Scientist: The target is dihydrofolate reductase from a bacterium of the Terrabacteria group, and the binder is a nanobody.

Target sequence: MLSIIVAFDQNRLIGKDNKMPWHFKEDLRYFKEVTIGHKVVMGRKTFESIVSYIGGPLPERDNIVLSRNLFPNDEVESFKSIDDFLNVYKDHDEEVFIIGGKTIYEQLLPFAKRLYITHIEQEYEGDTYFPNVNYDQYIKLNERQSGVLRFCVYERRIKDEQ

Starting nanobody sequence: QVQLVESGGGVVQPGRSLRLSCAASGFTISDYWMGWYRQAPGKQRELVASISAKDGKKNYADSVKGRFTISRDNSKNTMYLQMNSLKPEDTAVYYCARIDELWVVLGGGPLYWGQGTQVTVSS

Predicted complex (target, then binder):
Amino acid sequence: MLSIIVAFDQNRLIGKDNKMPWHFKEDLRYFKEVTIGHKVVMGRKTFESIVSYIGGPLPERDNIVLSRNLFPNDEVESFKSIDDFLNVYKDHDEEVFIIGGKTIYEQLLPFAKRLYITHIEQEYEGDTYFPNVNYDQYIKLNERQSGVLRFCVYERRIKDEQ
Amino acid sequence: QVQLVESGGGVVQPGRSLRLSCAASGFTISDYWMGWYRQAPGKQRELVASISAKDGKKNYADSVKGRFTISRDNSKNTMYLQMNSLKPEDTAVYYCARIDELWVVLGGGPLYWGQGTQVTVSS
């Protein structure tokens, strides 16, 4: 099962100059609590940013990297196309979290069964946005408010559901 | 209150060794990823070594592999960097940092830094 985890502001901003414009410790804890022990999938740029700061993959998670170019890293599973990744993981029994960046979110959003969205009830300036979400296609499973943060989990409706 | 204090920097000749210390307070060092970073004049700050929370998995920049060793002493809440076979290229301000995983994923880097300690390798 594919899930997205993301935090964005009131305009769906996710970044500025390749970094977050906000600092919320509770969202950092939430990300770790939700993803730890699971597989996480990301673009090459996101993976290289992680490596530049910690020298290796995210700990306590199986890292999966999507990159069309040669990716010479045998510590992590990699795929050269979205289709190859989907052939393996679209209907995988365990939950696989899509953690970004923007291009990966755009390409995989149609296939995500669950959305873990932290709605930041503020506006920031930036250059990178999460794609539009048609919330009519989803059921809100739960919601928790903490200050300006609203943690929501959405699940995609079954098409024949009335 | 999170605090990190580096010590052990100095001026040394090429081929010599130094040991840097990072004393931590306000948190338990083994509960977090910890890292050593350095910034040479006119360069961006770069990772030197990191040690993972709990299991202590170590990672090194290619430029220091085989020469530098990161370690920690949980009883003293202190992280160390043993720097052997020092080269002029190792001249930099060295920083210890606590790494919060989400910042790394989102490109924000560590939030908690020490003040830095100067290492100068020259004849």
């Amino acid at each position: 099962m594919l899930s997205i985890i993301v935090a964005f502001d009131q305009n769906r901003l996710i970044g500025k100059d390749n970094k977050m414009p906000w600092h919320f410790k509770e969202d950092l804890r939430y990300f770790k609590e939700v993803t730890i022990g699971h597989k996480v999938v990301m673009g090459r740029k996101t993976f290289e940013s992680i490596v530049s700061y910690i020298g290796g993959p995210l700990p306590e998670r199986d890292n999966i990297v999507l990159s069309r170019n040669l990716f010479p890293n045998d510590e992590v599973e990699s795929f050269k196309s979205i289709d190859d990744f989907l052939n393996v993981y679209k209907d995988h029994d365990e939950e696989v979290f899509i953690i970004g960046g923007k291009t990966i979110y755009e390409q995989l959003l149609p296939f995500a069964k669950r959305l873990y969205i932290t709605h930041i009830e503020q506006e920031y300036e930036g250059d990178t946005y999460f794609p539009n979400v048609n919330y009519d296609q989803y059921i809100k499973l739960n919601e928790r408010q903490s200050g300006v943060l609203r943690f929501c989990v959405y699940e995609r409706r079954i098409k024949d559901e009335q | 209150q999170v605090q990190l204090v580096e010590s052990g920097g100095g001026v040394v000749q090429p081929g010599r060794s130094l040991r840097l210390s990072c004393a931590a307070s306000g948190f338990t060092i083994s509960d977090y990823w910890m890292g050593w970073y350095r910034q040479a004049p006119g360069k961006q700050r770069e990772l030197v070594a990191s040690i993972s929370a709990k299991d202590g998995k170590k990672n090194y920049a290619d430029s220091v592999k085989g020469r530098f060793t990161i370690s920690r002493d949980n009883s003293k809440n202190t992280m160390y960097l043993q720097m052997n076979s020092l080269k002029p290229e190792d001249t930099a301000v060295y920083y210890c940092a606590r790494i919060d995983e989400l910042w790394v994923v989102l490109g924000g880097g560590p939030l908690y830094w020490g003040q830095g300690t100067q290492v100068t390798v020259s004849s």

What does the site look like?

Colleague: It has a hydrophobic lining that includes the target's Met20, Leu28, Phe31, Ile50, Tyr53 and Ile54, alongside charged residues such as Asp27, Lys32, Glu60 and Arg61. The nanobody meets it mainly through its CDR3 loop, helped by CDR1, CDR2 and the framework. Numbering runs sequentially along each chain, with no antibody scheme. Every structure and binding effect we discuss is computed, not measured.

Scientist: What does p.Gly108Asn do in the binder's CDR3?

Colleague: Predicted binding is essentially unchanged. Glycine only grazes target Lys19, while asparagine hydrogen-bonds to the backbone of target Met20. That bond brings no evident advantage here, so the start remains our working design, the one each replacement is built on and compared with.

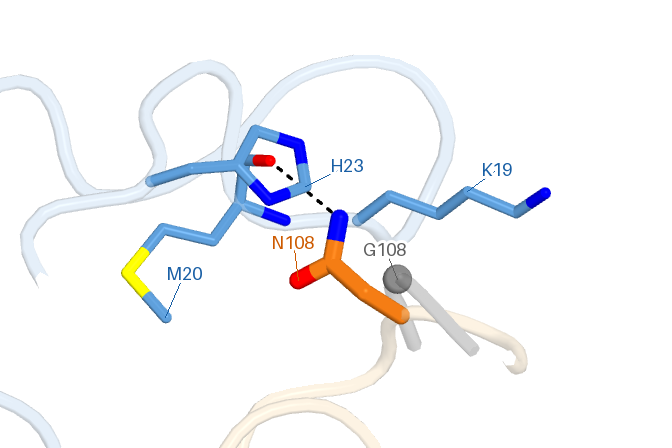
Replacement p.Gly108Asn, with the old residue in gray, the new side chain in orange and target Lys19, Met20 and His23 in blue. Throughout, dashed lines are the polar contacts of just the one model drawn; only those that persist from model to model count as bonds in the text.

Scientist: And p.Ser50Trp, in CDR2?

Colleague: The predicted effect is negative. Serine rests against target Ile54 and hydrogen-bonds to its backbone. Tryptophan cannot be placed reliably, so crowding and loss of that bond are only plausible explanations. Serine stays.

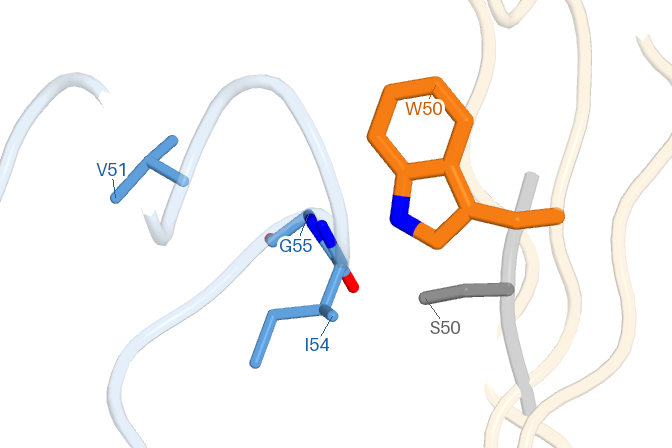
Replacement p.Ser50Trp beside target Val51, Ile54 and Gly55.

Scientist: How does p.Leu102Ile/p.Leu111Ser fare in CDR3?

Colleague: It comes out level in the prediction and is not kept. Binder Leu102 lies against target Asp27, Leu28 and Phe31, and binder Leu111 against target His23. The positions of both new side chains are uncertain, so contacts cannot explain the tolerance.

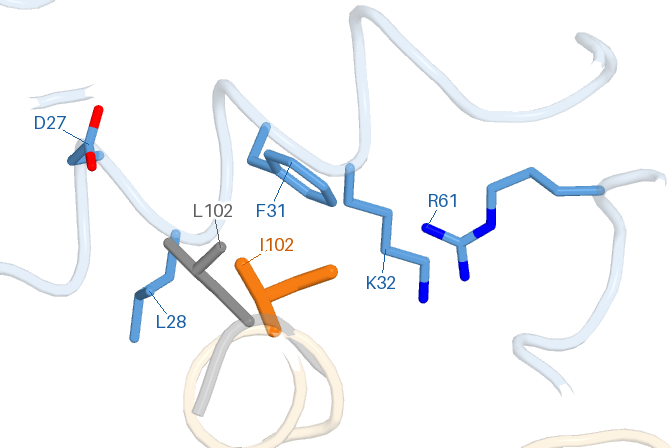
Replacement p.Leu102Ile among target Asp27, Leu28 and Phe31.

Scientist: What about p.Trp103Arg, in the same loop?

Colleague: Predicted affinity stays about the same. Tryptophan covers target Met20, Trp22, His23 and Leu28, which arginine merely brushes. This suggests the ring's packing adds little overall, though the working design is unaltered.

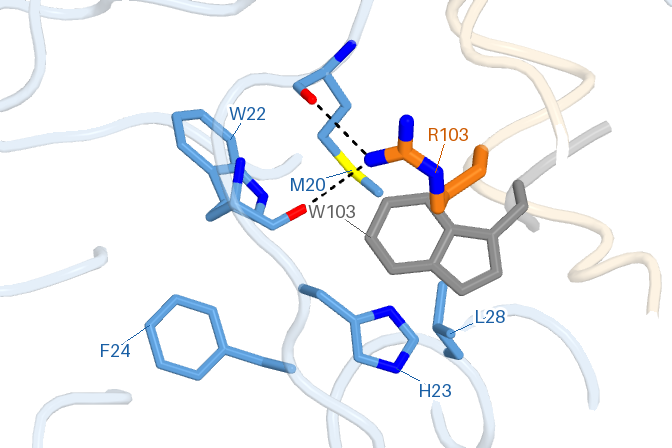
Replacement p.Trp103Arg near target Met20, Trp22, His23 and Leu28.

Scientist: What happens with the CDR3 pair p.Leu102Phe/p.Tyr112Glu?

Colleague: It is computed to be neutral and is set aside. Phenylalanine keeps leucine's contact with target Leu28 and Phe31, and meets Met20 in place of Asp27. Glutamate gives up tyrosine's hydrogen bond to target Lys25 and finds no lasting partner. The two effects could be small or could cancel.

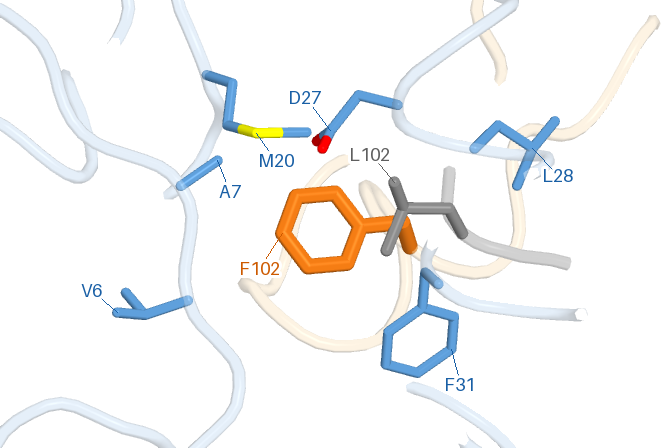
Replacement p.Leu102Phe with target Met20, Asp27, Leu28 and Phe31.

Scientist: And p.Leu111Trp?

Colleague: There is no appreciable predicted effect, so leucine remains against target His23. Where the larger tryptophan would sit is unresolved, which leaves the result unexplained.

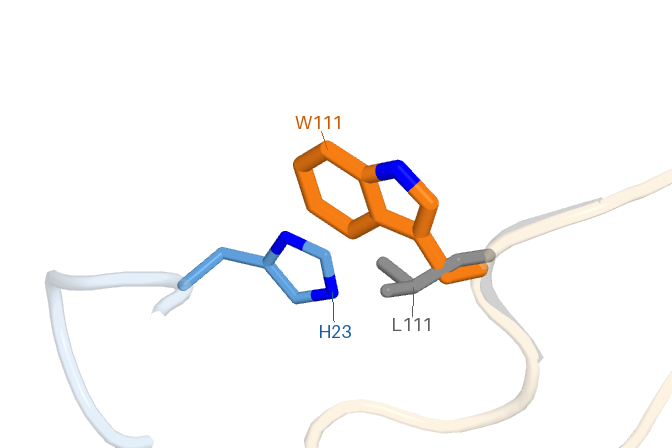
Replacement p.Leu111Trp next to target His23.

Scientist: What does p.Gly107Ser do in CDR3?

Colleague: It leaves predicted binding about where it is. Glycine skims target Asn18, Lys19, Ser49 and Tyr53, while serine skims Lys19 and Met20. Binder Gly108 gains a backbone hydrogen bond to target Tyr53, but binder Val105 loses contact with target Phe31, perhaps an even trade. Glycine stays.

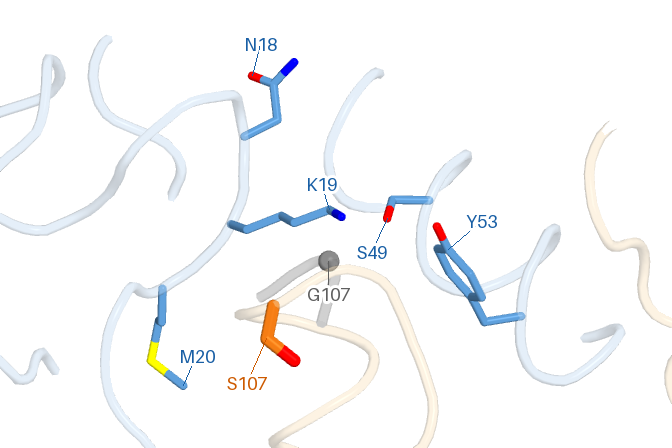
Replacement p.Gly107Ser amid target Asn18, Lys19, Met20, Ser49 and Tyr53.

Scientist: Back in CDR2, what about p.Lys57Arg?

Colleague: The prediction is roughly a tie, and lysine is retained. It has no persistent target contact, and arginine only just reaches target Pro59. Binder Glu101, Trp103 and Val105 pick up target Leu58, Lys19 and Ile99, respectively, while Val105 loses target Phe31, with no apparent net gain.

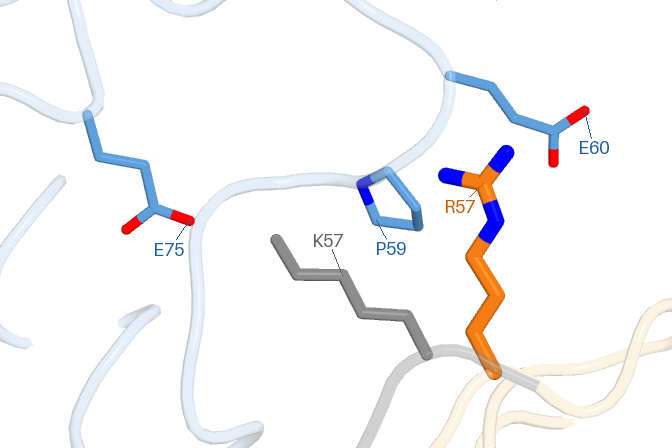
Replacement p.Lys57Arg near target Pro59, Glu60 and Glu75.

Scientist: How does p.Ser50Gly/p.Ile99Thr do, across CDR2 and CDR3?

Colleague: That design comes out behind in the prediction and is dropped. Both original residues press on target Ile54, and neither new one has a dependable placement. Removing serine's hydrogen-bonding hydroxyl or isoleucine's hydrophobic bulk could be responsible, but the pair cannot tell us which.

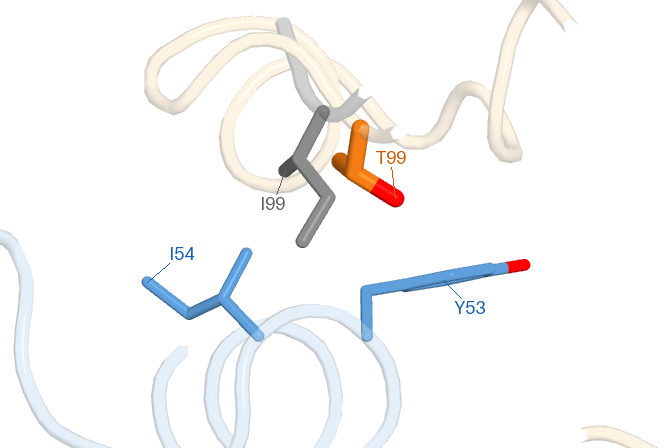
Replacement p.Ile99Thr beside target Tyr53 and Ile54.

Scientist: And the CDR3 charge reversal p.Asp100Arg?

Colleague: Predicted affinity is lower, so aspartate stays. It makes only glancing contact with target Leu28, and arginine's position is uncertain, so the contacts offer no clear cause.

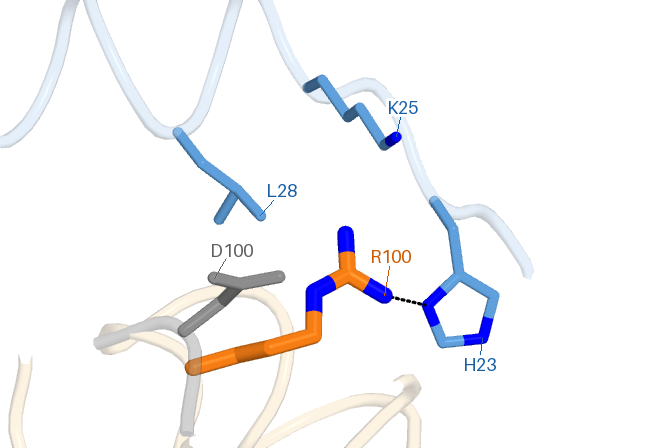
Replacement p.Asp100Arg with target His23, Lys25 and Leu28.

Scientist: What about p.Trp33Leu, in CDR1?

Colleague: Predicted binding is greatly improved, and this becomes the working design. Tryptophan lies against target Ile54 and Pro59, and leucine keeps the Ile54 contact. Nearby, the backbone of binder Asp31 gains a hydrogen bond to target Lys32, while binder Ser52 and Lys54 settle against target Pro59 and Glu60, respectively. A smaller hydrophobic side chain may let both loops approach more closely.

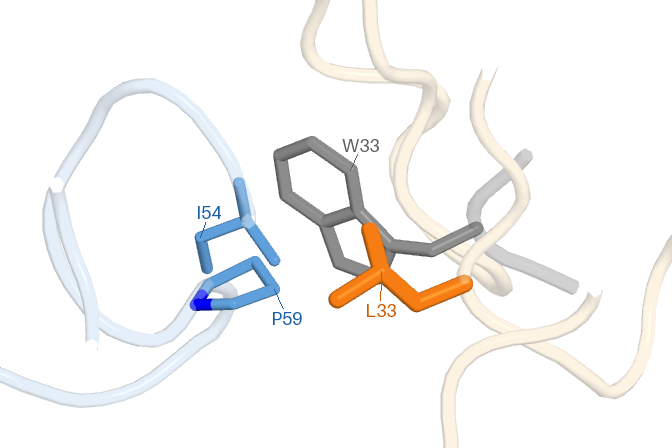
Replacement p.Trp33Leu beside target Ile54 and Pro59.

Scientist: On that background, what does p.Asp55Gly/p.Gly108Asn do?

Colleague: It comes out far ahead in the prediction, and both replacements are carried forward. In CDR2, glycine makes no steady contact but removes a negative charge close to target Glu60, plausibly easing repulsion. In CDR3, where glycine only brushes target Tyr53, asparagine leans on target Lys19 and hydrogen-bonds to the Met20 backbone. Binder Asn59 also gains a hydrogen bond to the backbone of target Ile54, and binder Trp103 gains contact with target Leu28. The earlier neutral result for p.Gly108Asn comes from a different background, so neither replacement can take sole credit.

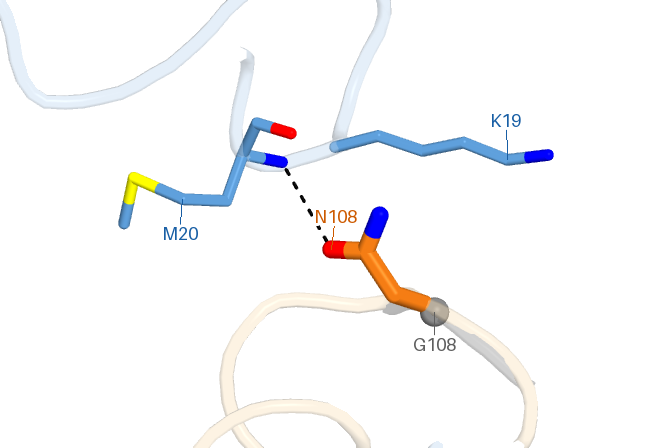
Replacement p.Gly108Asn with target Lys19 and Met20.

Scientist: What if that side chain is lengthened, with p.Asn108Gln?

Colleague: The computed effect is neutral, and asparagine stays. Glutamine keeps the contact with target Lys19 and the bond to the Met20 backbone, and also rests on Met20. Either amide seems to suit this spot.

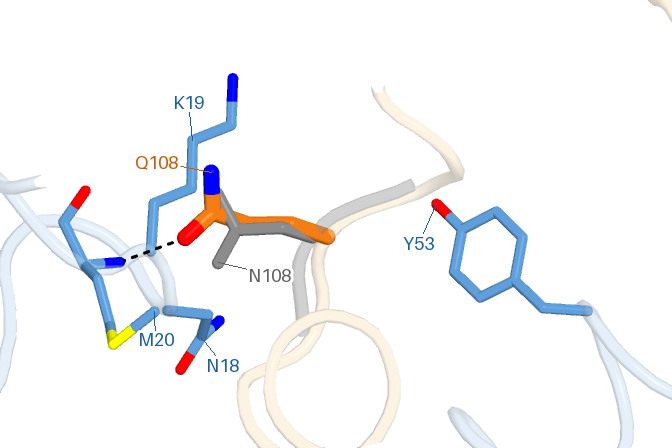
Replacement p.Asn108Gln near target Asn18, Lys19, Met20 and Tyr53.

Scientist: How does p.Ile99Thr fare by itself?

Colleague: It is computed to be unfavorable, so isoleucine remains. Isoleucine sits against target Ile54, which the smaller, more polar threonine hardly reaches. Binder Leu47 loses target Tyr53, and binder Trp103 loses target Leu28. A new salt bridge from binder Lys54 to target Glu60 apparently cannot make up for the lost packing.

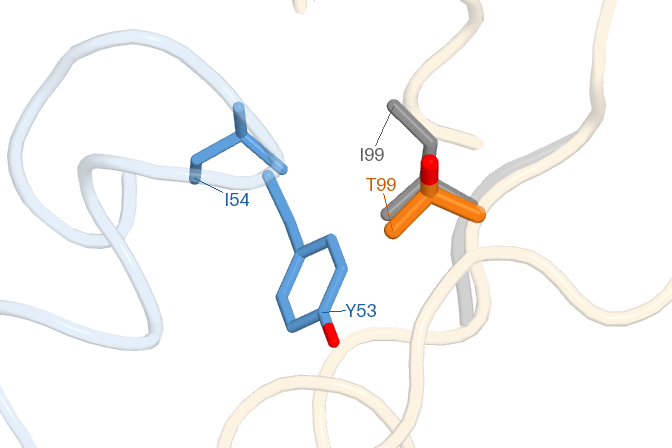
Replacement p.Ile99Thr with target Tyr53 and Ile54.

Scientist: And p.Asp100Phe/p.Leu102Ile?

Colleague: Predicted binding is reduced, and the pair is not kept. Phenylalanine touches target Leu28, as aspartate now does. Isoleucine keeps target Leu28 and Phe31 but loses Asp27, while binder Val104 gains target Ile54. Both designs that replace binder Asp100 fall behind, hinting that it matters, but this pair does not isolate it.

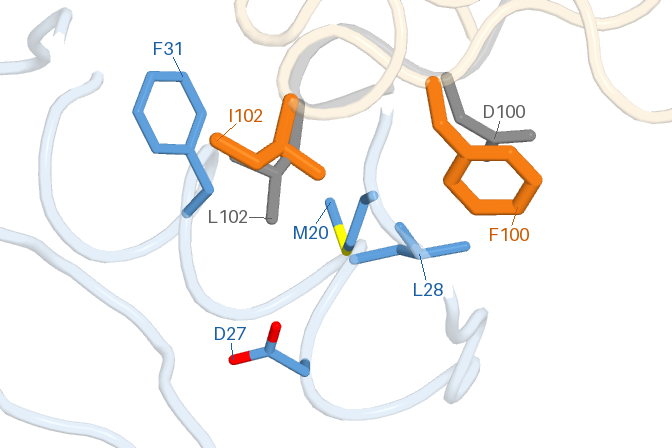
Replacements p.Asp100Phe/p.Leu102Ile among target Met20, Asp27, Leu28 and Phe31.

Scientist: What does p.Leu102His do?

Colleague: The predicted effect is strongly negative, so leucine stays. Histidine still contacts target Leu28 and Phe31, and it hydrogen-bonds to target Asp27, which leucine simply lies against. Burying a polar ring among hydrophobic neighbors probably costs more than the bond returns.

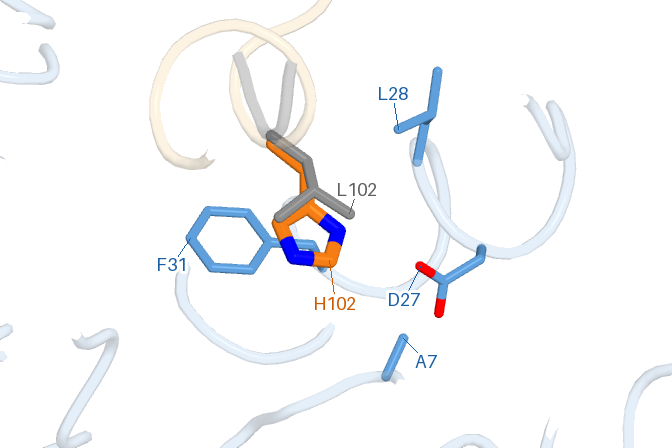
Replacement p.Leu102His with target Ala7, Asp27, Leu28 and Phe31.

Scientist: And p.Leu33Tyr, in CDR1?

Colleague: Predicted affinity is much lower, and leucine is retained. On this background both side chains touch target Ile54 and Pro59, so contacts alone do not explain it. Since tryptophan also trails leucine, a bulky aromatic ring may fit poorly here.

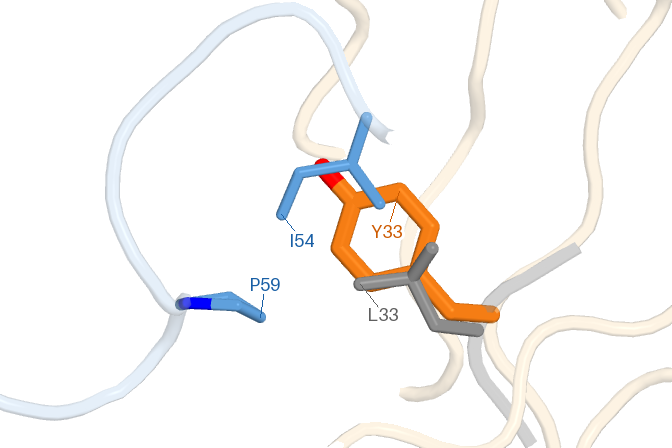
Replacement p.Leu33Tyr beside target Ile54 and Pro59.

Scientist: What about p.Trp103Gln, in CDR3?

Colleague: It is computed to be favorable and joins the working design. Tryptophan spans target Met20, Trp22, His23 and Leu28, whereas glutamine keeps only Leu28. The contacts do not explain the gain. With arginine neutral earlier, one reading is that the ring is dispensable and a smaller, uncharged side chain is easier to accommodate.

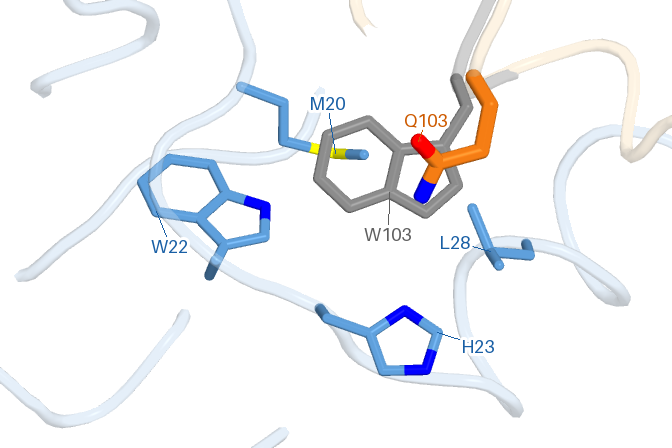
Replacement p.Trp103Gln near target Met20, Trp22, His23 and Leu28.

Scientist: Which design is best overall?

Colleague: The one carrying p.Trp33Leu/p.Asp55Gly/p.Trp103Gln/p.Gly108Asn. It comes out far ahead of the start in the prediction, and its interface is modelled with confidence.

Its sequence: QVQLVESGGGVVQPGRSLRLSCAASGFTISDYLMGWYRQAPGKQRELVASISAKGGKKNYADSVKGRFTISRDNSKNTMYLQMNSLKPEDTAVYYCARIDELQVVLGNGPLYWGQGTQVTVSS

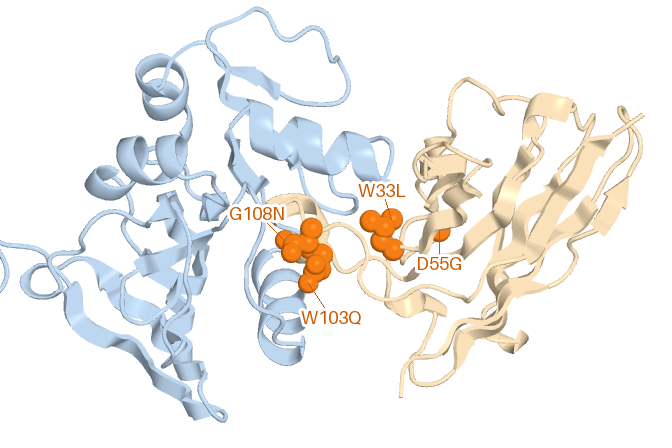
The whole final complex, with the target in pale blue, the binder in pale orange and the side chains that differ from the start as orange spheres.

Scientist: So what does this target want from a binder?

Colleague: The predictions favor a hydrophobic CDR3 core. Binder Leu102 meets target Leu28 and Phe31, while binder Val104, Val105 and Leu106 together cover target Met20, Phe31, Ile50, Tyr53 and Leu58. Target Ile54 is another anchor, with binder Leu33, Leu47 and Ile99 packed around it and binder Ser50 and Asn59 hydrogen-bonding to its backbone. Binder Tyr37 bonds to the backbone of target Tyr53, and binder Glu101 and Lys57 form salt bridges with target Arg61 and Glu75, respectively. Several of these positions are never varied, so their roles rest on the modelled structure alone.

On the binder, the predictions favor leucine at 33 and glutamine at 103, with Ser50, Ile99 and Asp100 preserved. They also favor glycine at 55, in place of an acid near target Glu60, together with an amide at 108 that reaches the target's Met20 backbone. They argue against large aromatics at binder positions 33 and 50, threonine at 99, arginine at 100 and histidine at 102, even though that histidine adds a hydrogen bond.